The target is a cytoplasmic protein from an unclassified Streptomyces.

Target sequence: MNSPLPGESGCELMERLAEDLRKSIKKTEKQAADLAHRIAVLEAQSPPDEQQIKALKQTLAVVEAKLEEERRALADLETVISENC

Starting antibody Fv, numbered sequentially along each chain: VH: DVQLQESGPSLVKPSQTLSLTCSVTGDSITSNIWSWIRKFPGNRLEYMGYVMLGGSAVYNPSLKSRISITRDTSKNQYYLDLNSVTTEDTATYYCANLSLQYWGQGTLVTVSA VL: DIVLTQSPATLSVTPGNSVSLSCRASQSVENDLHWYQQKSHESPRLLIKAATDLMSGIPSRFSGSGSGTDFTLSINSVETEDFGMYFCQQYDSPPPTFGGGTKLEIK

The predicted pose of the binder on its target:
């Protein structure tokens, strides 16, 4: 992942890594959306399943943290690209 | 008994930022996922995005460069900022929970010179 | 994005008669298809979740059916309070999307 391809400049490598991050962010956003939807469905039940809702919210918090880390990494990389390419 | 209420300006000039507030009562804003939806003239509905439990947001890709959804947990409010508006952003804006079961009353925002 | 196509665009009906509204998805949304009613100057109201599940407080003359790509909202014996817009909405695949709506109006 972090190694250049043959003939790839440093700028080309960074642009490829940025695109890989964009794809990962889309996947992570889908994971978050799917969990959020499941939580919303459970919260609408009568009575709501409080234990399962709590468990899914904990999982969503982990996915949310991953999304935030990926977004920060992409923003940092895009800044480096902008300044050096 | 969750209740949502939109507030903000009804008129915004082109190129400005449209900023709206949703006030939530009957639940803590950190306990749910909250969204923004808009309805254009002609009755087309568009899902704009949502803010998650920790405050991160997910946006409709069609808006991603112009939209920001944030919150203030001390005020139990969440916000919509839509940058660089045009007359095509004229719509009724709604806040709602993620599953779109509870909606605010809606606020008409007109974008006009 | 999943496209939801509602038909007809407008449906004229005399109160007391029954109607069916169609929503077709561009790909399967399983049962994650929801129906909303919106009257003039009001916010949307969720009628039916998960294709078939009638929400609390919604009159039993409303029912939903279908799965996959083809869905129907039925109203038995339309009442004057039922006129307005009806939207379908999916959340099976982000982003959530809405159909273009069916206007139910008095004949």
């Amino acid at each position: 992942m972090n190694s250049p391809l043959p003939g790839e400049s440093g700028c080309e490598l960074m642009e490829r890594l940025a695109e890989d991050l964009r794809k990962s962010i889309k996947k992570t956003e889908k994971q978050a959306a799917d969990l959020a939807h499941r939580i919303a469905v459970l919260e609408a039940q009568s009575p709501p399943d409080e234990q399962q809702i709590k468990a899914l919210k904990q999982t969503l918090a982990v996915v949310e943290a991953k999304l935030e880390e990926e977004r920060r990494a992409l923003a940092d990389l895009e800044t480096v690209i902008s300044e050096n390419c | 008994d969750v209740q949502l209420q939109e507030s903000g300006p009804s008129l915004v000039k082109p190129s400005q930022t449209l900023s709206l507030t949703c006030s939530v009562t009957g639940d803590s804003i950190t306990s749910n996922i909250w969204s923004w939806i808009r309805k254009f003239p002609g009755n087309r509905l568009e899902y704009m995005g949502y803010v998650m439990l920790g405050g991160s947001a997910v946006y409709n890709p069609s808006l991603k460069s112009r939209i920001s959804i944030t919150r203030d947990t001390s005020k139990n409010q969440y916000y919509l900022d839509l940058n660089s508006v045009t007359t095509e952003d004229t719509a009724t804006y709604y806040c709602a929970n993620l599953s779109l079961q509870y909606w605010g009353q809606g606020t008409l925002v007109t974008v006009s010179a | 994005d999943i496209v939801l196509t509602q038909s007809p665009a407008t449906l004229s009906v005399t109160p007391g008669n029954s109607v069916s509204l169609s929503c077709r998805a561009s790909q399967s949304v399983e049962n994650d298809l929801h129906w909303y009613q919106q009257k003039s100057h009001e916010s949307p109201r969720l009628l039916i979740k998960a294709a078939t599940d009638l929400m609390s407080g919604i009159p039993s003359r409303f029912s939903g059916s279908g799965s996959g790509t083809d869905f129907t909202l039925s109203i038995n014996s339309v009442e004057t309070e039922d006129f307005g817009m009806y939207f379908c909405q999916q959340y099976d695949s982000p982003p959530p999307t809405f159909g273009g709506g069916t206007k139910l109006e008095i004949k």

The structures and outcomes below come from computation, so they are plausible predictions that no experiment has checked.

In the first trial, the model's output for heavy N32Y was essentially unaltered binding. Asn32, in CDR-H1, had only grazed the target's Glu43 and Lys57, while the larger tyrosine packed against Glu43. That contact brought no clear benefit, and the starting design remained the parent.

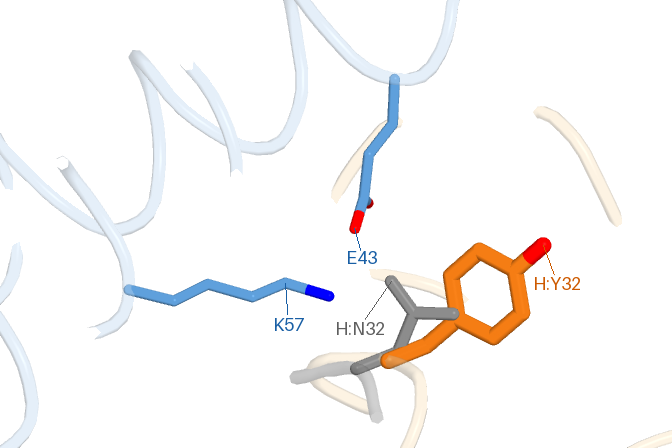
Heavy N32Y beside target Glu43 and Lys57, with the old side chain in gray, the new one in orange and target residues in blue. Dashes in these pictures mark polar contacts in a single prediction; the discussion ignores those that don't recur across predictions.

The binder with heavy S99W was predicted to be a much weaker hit than the parent. Ser99, in CDR-H3, had rested against Ala40 on a target helix, and with tryptophan there the complex could not be modelled reliably. A large double ring probably could not fit where serine had sat.

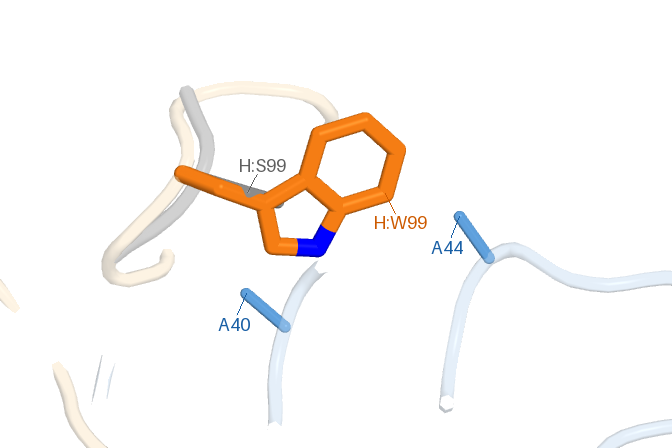
Heavy S99W with target Ala40 and Ala44.

With heavy L98W and light D32T together, predicted binding weakened. Leu98 in CDR-H3 had packed on the target's Ala36, and Asp32 in CDR-L1 had hydrogen-bonded to the target's His37. The variant's position on the target was uncertain, so crowding by the tryptophan and loss of the aspartate's bond both remained possible causes.

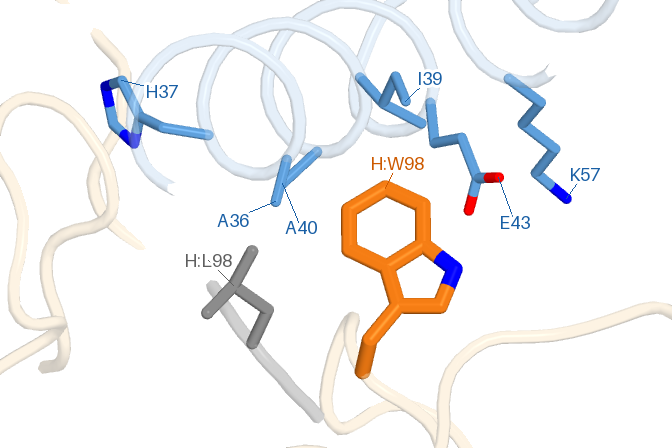
Heavy L98W with target Ala36, His37, Ile39, Ala40, Glu43 and Lys57.

In this binder, heavy M52S with heavy S99V sharply reduced predicted binding. Met52, in CDR-H2, had lain against the target's Leu60 and Glu64, and heavy Ser99 against its Ala40. Again no trustworthy arrangement emerged. Serine lacks methionine's nonpolar reach, and valine is branched and has no hydroxyl, so either substitution could have been responsible.

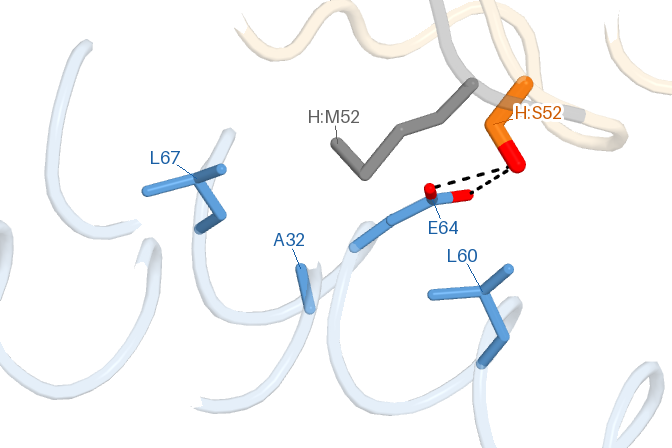
Heavy M52S with target Ala32, Leu60, Glu64 and Leu67.

For heavy Y50F, the model returned greatly improved binding. Tyr50, in CDR-H2, had only brushed the target's Ala32 and Ala33, whereas phenylalanine packed on Ala33 and Ala36. Alanine side chains offer a hydroxyl no partner, so removing it probably let the ring settle against them. Elsewhere, light Lys49 gained a hydrogen bond to the backbone of target Ala44, and light Tyr91 packed on target Ala40. This variant became the parent.

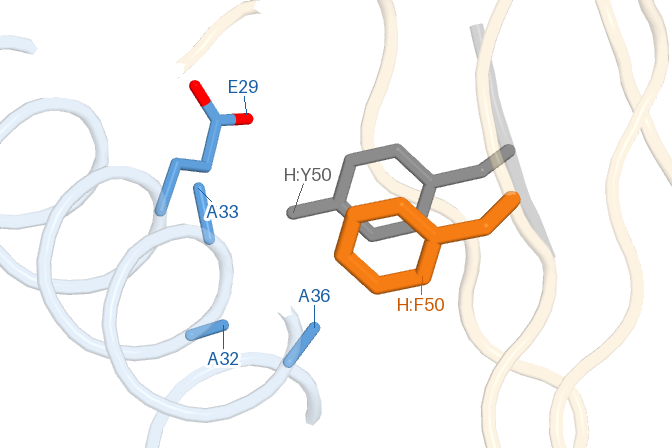
Heavy Y50F with target Glu29, Ala32, Ala33 and Ala36.

The binder carrying heavy G55N came out as a weaker predicted hit. Like glycine, asparagine at this CDR-H2 position hydrogen-bonded through its backbone to the target's Glu64. Heavy Met52 gained packing on target Ala32, but hydrogen bonds were lost from heavy Asn32 to target Lys57 and from light Lys49 to the backbone of target Gln45. Glycine tolerates backbone angles that strain most residues, so replacing it may have shifted how the antibody sat.

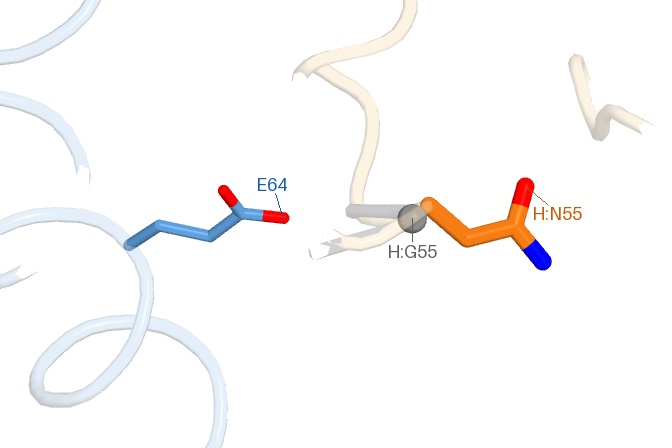
Heavy G55N with target Glu64.

With heavy I33W, modelled binding weakened greatly. Ile33, in CDR-H1, had made a nonpolar contact with the target's Leu60, and the tryptophan variant could not be placed with any certainty. Tryptophan is also hydrophobic, which suggests that size or shape was the problem.

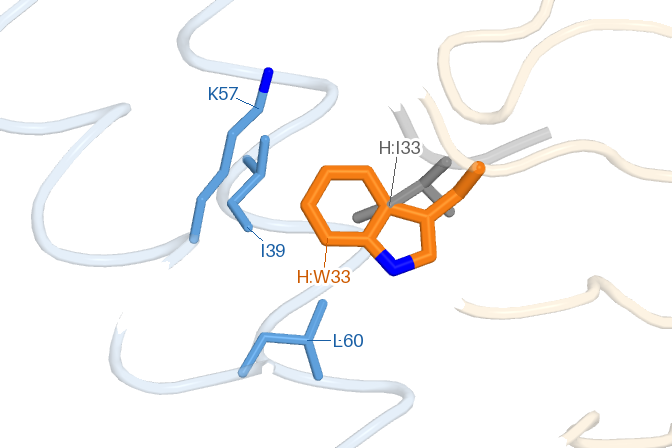
Heavy I33W with target Ile39, Lys57 and Leu60.

Light D92N boosted predicted binding. Asp92, in CDR-L3, had formed a backbone hydrogen bond to the target's His37, while asparagine kept no lasting contact with the target. Packing on His37 passed from light Tyr91 to light Pro96. These contacts do not readily explain the gain, though shedding a negative charge may have helped against a glutamate-rich target. The substitution joined heavy Y50F in the parent.

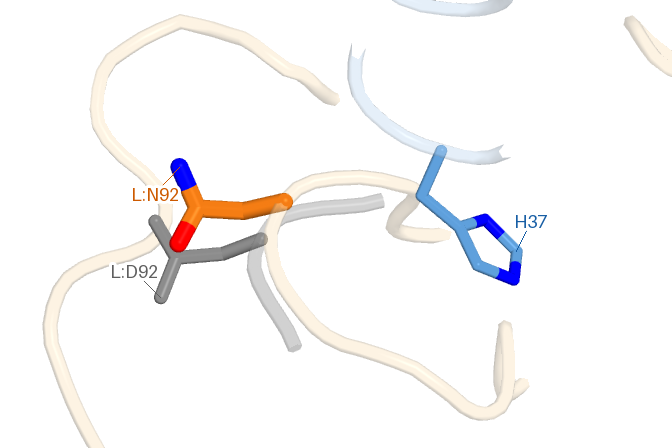
Light D92N with target His37.

The model's output for heavy S99N with light Y91N was impaired binding. In the current parent, heavy Ser99 packed on the target's Ala40 and Glu43 and hydrogen-bonded to Glu43, but asparagine kept only the Ala40 contact. Light Tyr91, in CDR-L3, had covered target Ala40, Val41 and Ala44, whereas its replacement just skimmed His37 and Ala40. Heavy Met52 picked up target Ala32, but both substituted sites had lost contacts, and their shares of the decline could not be separated.

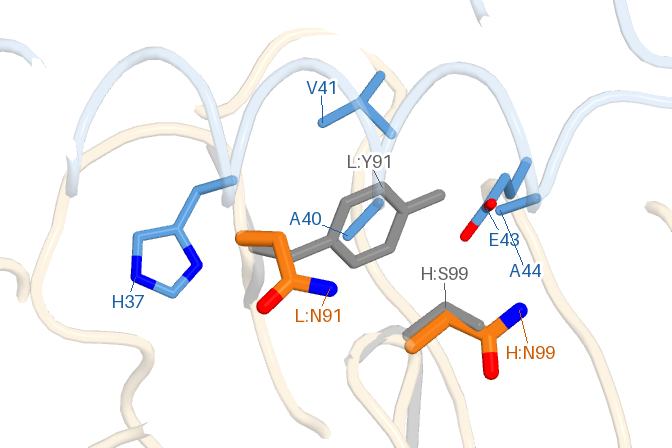
Heavy S99N and light Y91N with target His37, Ala40, Val41, Glu43 and Ala44.

The binder with heavy L98I and light D32K was predicted to be a stronger hit than the parent. Heavy Leu98 had packed on the target's Ala36 and Ile39, and isoleucine packed on Ala36 and Ala40. Light Asp32 by now hardly reached target Val41, while the longer lysine lay against it. Heavy Ile33 and Met52 also gained packing, on target Ala36 and Ala32 respectively. A closer nonpolar fit may have helped, as may the loss of another acidic group. Neither substitution was tested alone, and both were carried forward.

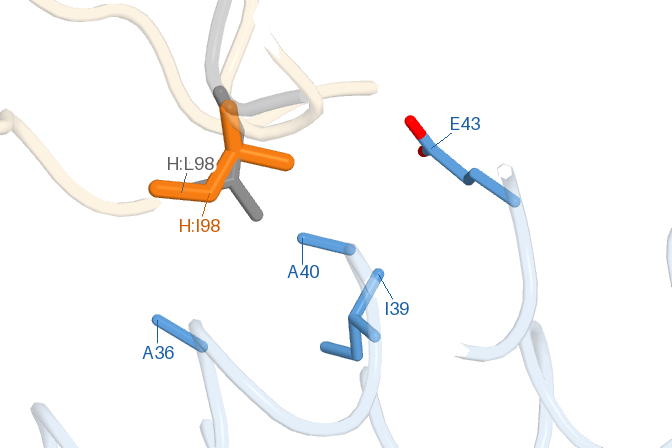
Heavy L98I with target Ala36, Ile39, Ala40 and Glu43.

With heavy S56K, predicted binding fell steeply. Ser56, in CDR-H2, had hydrogen-bonded through its side chain to the target's Glu64 and Glu68. Lysine kept the backbone bond to Glu64 and the packing on both glutamates, but traded the hydroxyl's bonds for a salt bridge with Glu68. A short hydroxyl between two carboxylates apparently suited this spot better than a long, flexible side chain of opposite charge.

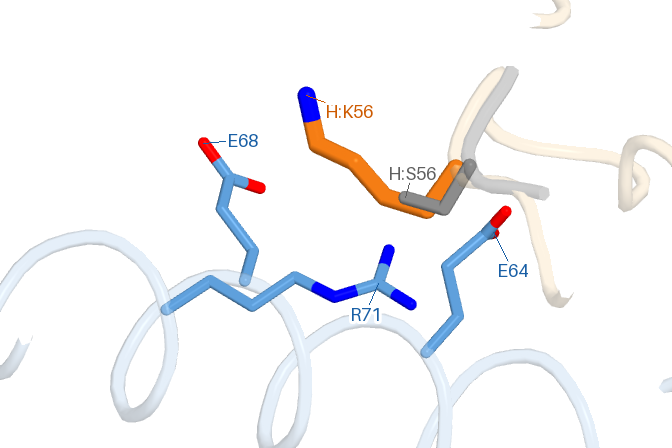
Heavy S56K with target Glu64, Glu68 and Arg71.

Heavy I98W reduced binding in the model. Isoleucine had packed on the target's Ala36 and Ala40. Tryptophan packed on Ala36 and His37 and hydrogen-bonded to the backbone of Ala36, but gave up Ala40. Despite that new bond, a compact aliphatic side chain seemed to fit this helix face better, consistent with the earlier pair that included heavy L98W.

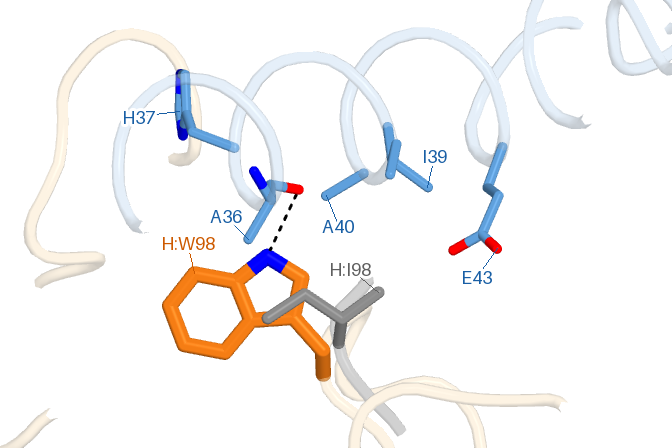
Heavy I98W with target Ala36, His37, Ile39, Ala40 and Glu43.

For heavy M52L with heavy G55K, the prediction was severely impaired binding. Leucine kept methionine's packing on the target's Leu60 and Glu64 but lost Ala32. Lysine kept glycine's backbone bond to Glu64 and added packing and a salt bridge with target Glu68, while bringing its charge close to target Arg72. Heavy Leu53 gained contacts with target Leu60 and Glu64, but heavy Ser56 lost its side-chain bond to Glu64. Lost packing, charge repulsion and a disturbed loop could each have contributed.

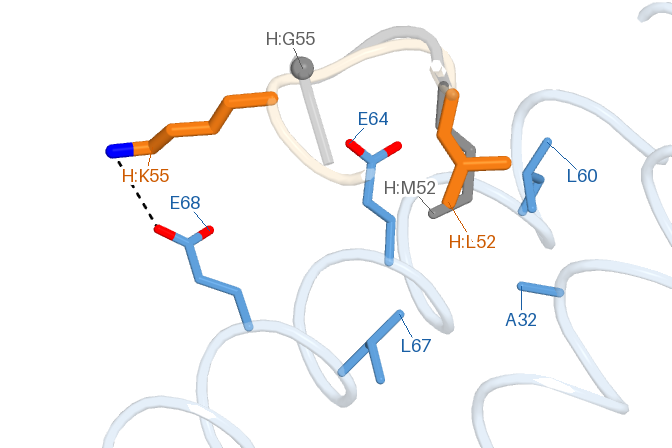
Heavy M52L and G55K with target Ala32, Leu60, Glu64, Leu67 and Glu68.

The binder with heavy F50I was modelled as a weaker hit. Phenylalanine had spanned the target's Ala33 and Ala36, while isoleucine made only glancing contact with Ala36. A new backbone bond from heavy Leu53 to target Glu64 did not make up the difference. Taken with the tyrosine result, this suggests that the site needed both a ring's reach and a nonpolar tip.

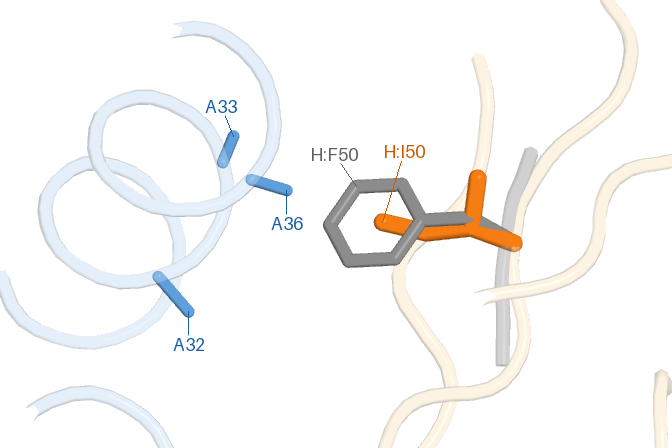
Heavy F50I with target Ala32, Ala33 and Ala36.

With heavy G55R and light Y91T, predicted binding weakened substantially. Arginine simply preserved glycine's backbone bond to the target's Glu64. Threonine gave up tyrosine's packing on target Val41 and Ala44 and only grazed His37. Heavy Ser56 also lost its side-chain bond to Glu64, and heavy Ser99 lost its hold on target Glu43. Both regions of the interface suffered, so neither substitution could be singled out.

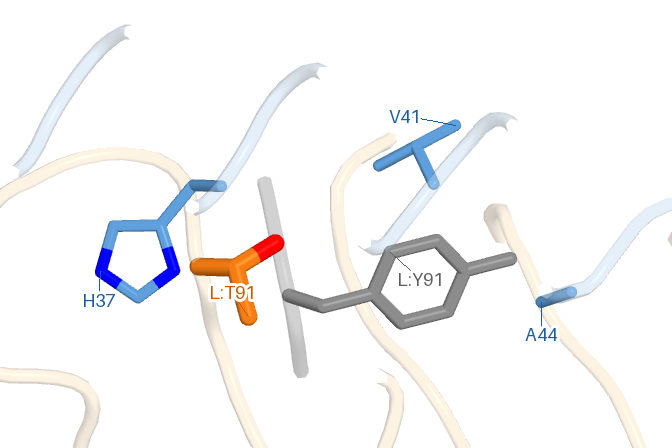
Light Y91T with target His37, Val41 and Ala44.

In this binder, heavy V58Y with heavy S99R greatly reduced computed binding. Val58, in CDR-H2, had sat at the fringe of the target's Glu29, Ala32 and Leu67, and tyrosine packed on Ala33. Arginine at heavy 99 still packed on target Glu43, but bonded to its backbone instead of its side chain and lost Ala40. Heavy Leu53 gained contacts with target Leu60 and Glu64, while heavy Ile33, Ala57 and Ile98 let go of target Leu60, Arg71 and Ala36 respectively. One or both larger side chains may have pushed the antibody out of position.

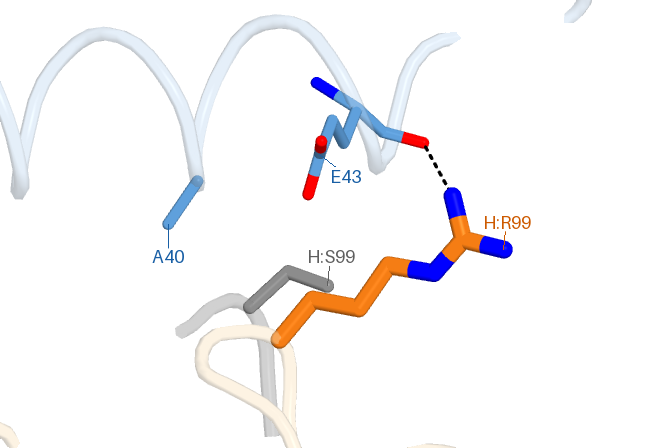
Heavy S99R with target Ala40 and Glu43.

The model's output for light Y91K was impaired binding. Tyrosine had packed on the target's Val41 and Ala44, but lysine scarcely met His37 and Ala40. Heavy Ser99 and Gln101 also lost their contacts with target Glu43. As the asparagine and threonine variants had hinted, the ring probably covered this nonpolar patch and helped keep CDR-H3 in place.

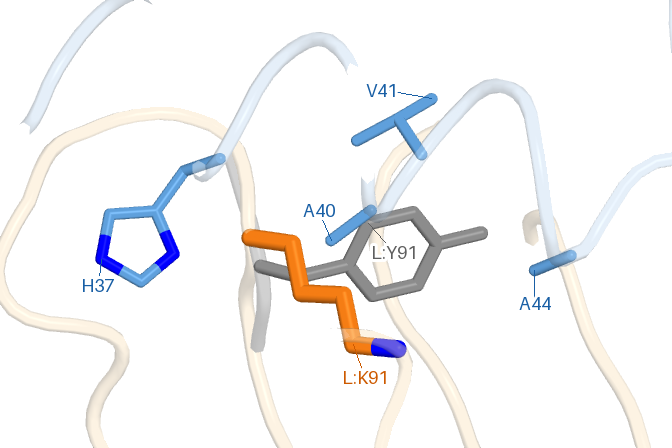
Light Y91K with target His37, Ala40, Val41 and Ala44.

The best design overall carried heavy Y50F and L98I with light D32K and D92N. It was predicted to bind far better than the starting design, with a confidently modelled interface.

Final sequence: VH: DVQLQESGPSLVKPSQTLSLTCSVTGDSITSNIWSWIRKFPGNRLEYMGFVMLGGSAVYNPSLKSRISITRDTSKNQYYLDLNSVTTEDTATYYCANISLQYWGQGTLVTVSA VL: DIVLTQSPATLSVTPGNSVSLSCRASQSVENKLHWYQQKSHESPRLLIKAATDLMSGIPSRFSGSGSGTDFTLSINSVETEDFGMYFCQQYNSPPPTFGGGTKLEIK

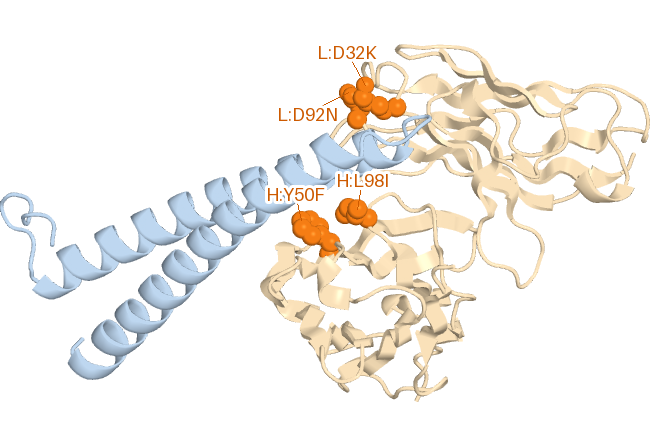
The final complex, with the target in pale blue, the binder in pale orange and side chains that differ from the start as orange spheres.

The predictions favor close nonpolar packing along the target's alanine-rich helix, from Ala32 to Ala44. That means phenylalanine at heavy 50 over Ala33 and Ala36, a compact aliphatic residue such as isoleucine at heavy 98, and tyrosine at light 91 over Val41 and Ala44. Heavy Ile33 and Met52 bridge from this helix to target Leu60. The preferred design also has asparagine at light 92 and lysine at light 32, though the lysine was only assessed together with heavy L98I.

At the target's glutamates, the predictions favor small residues: serine at heavy 99 for Glu43, serine at heavy 56 for Glu64 and Glu68, and glycine at heavy 55, whose backbone bonds to Glu64. They argue against tryptophan at heavy 33, 98 or 99, against giving up the rings at heavy 50 and light 91, and against disturbing the CDR-H2 loop to gain a salt bridge.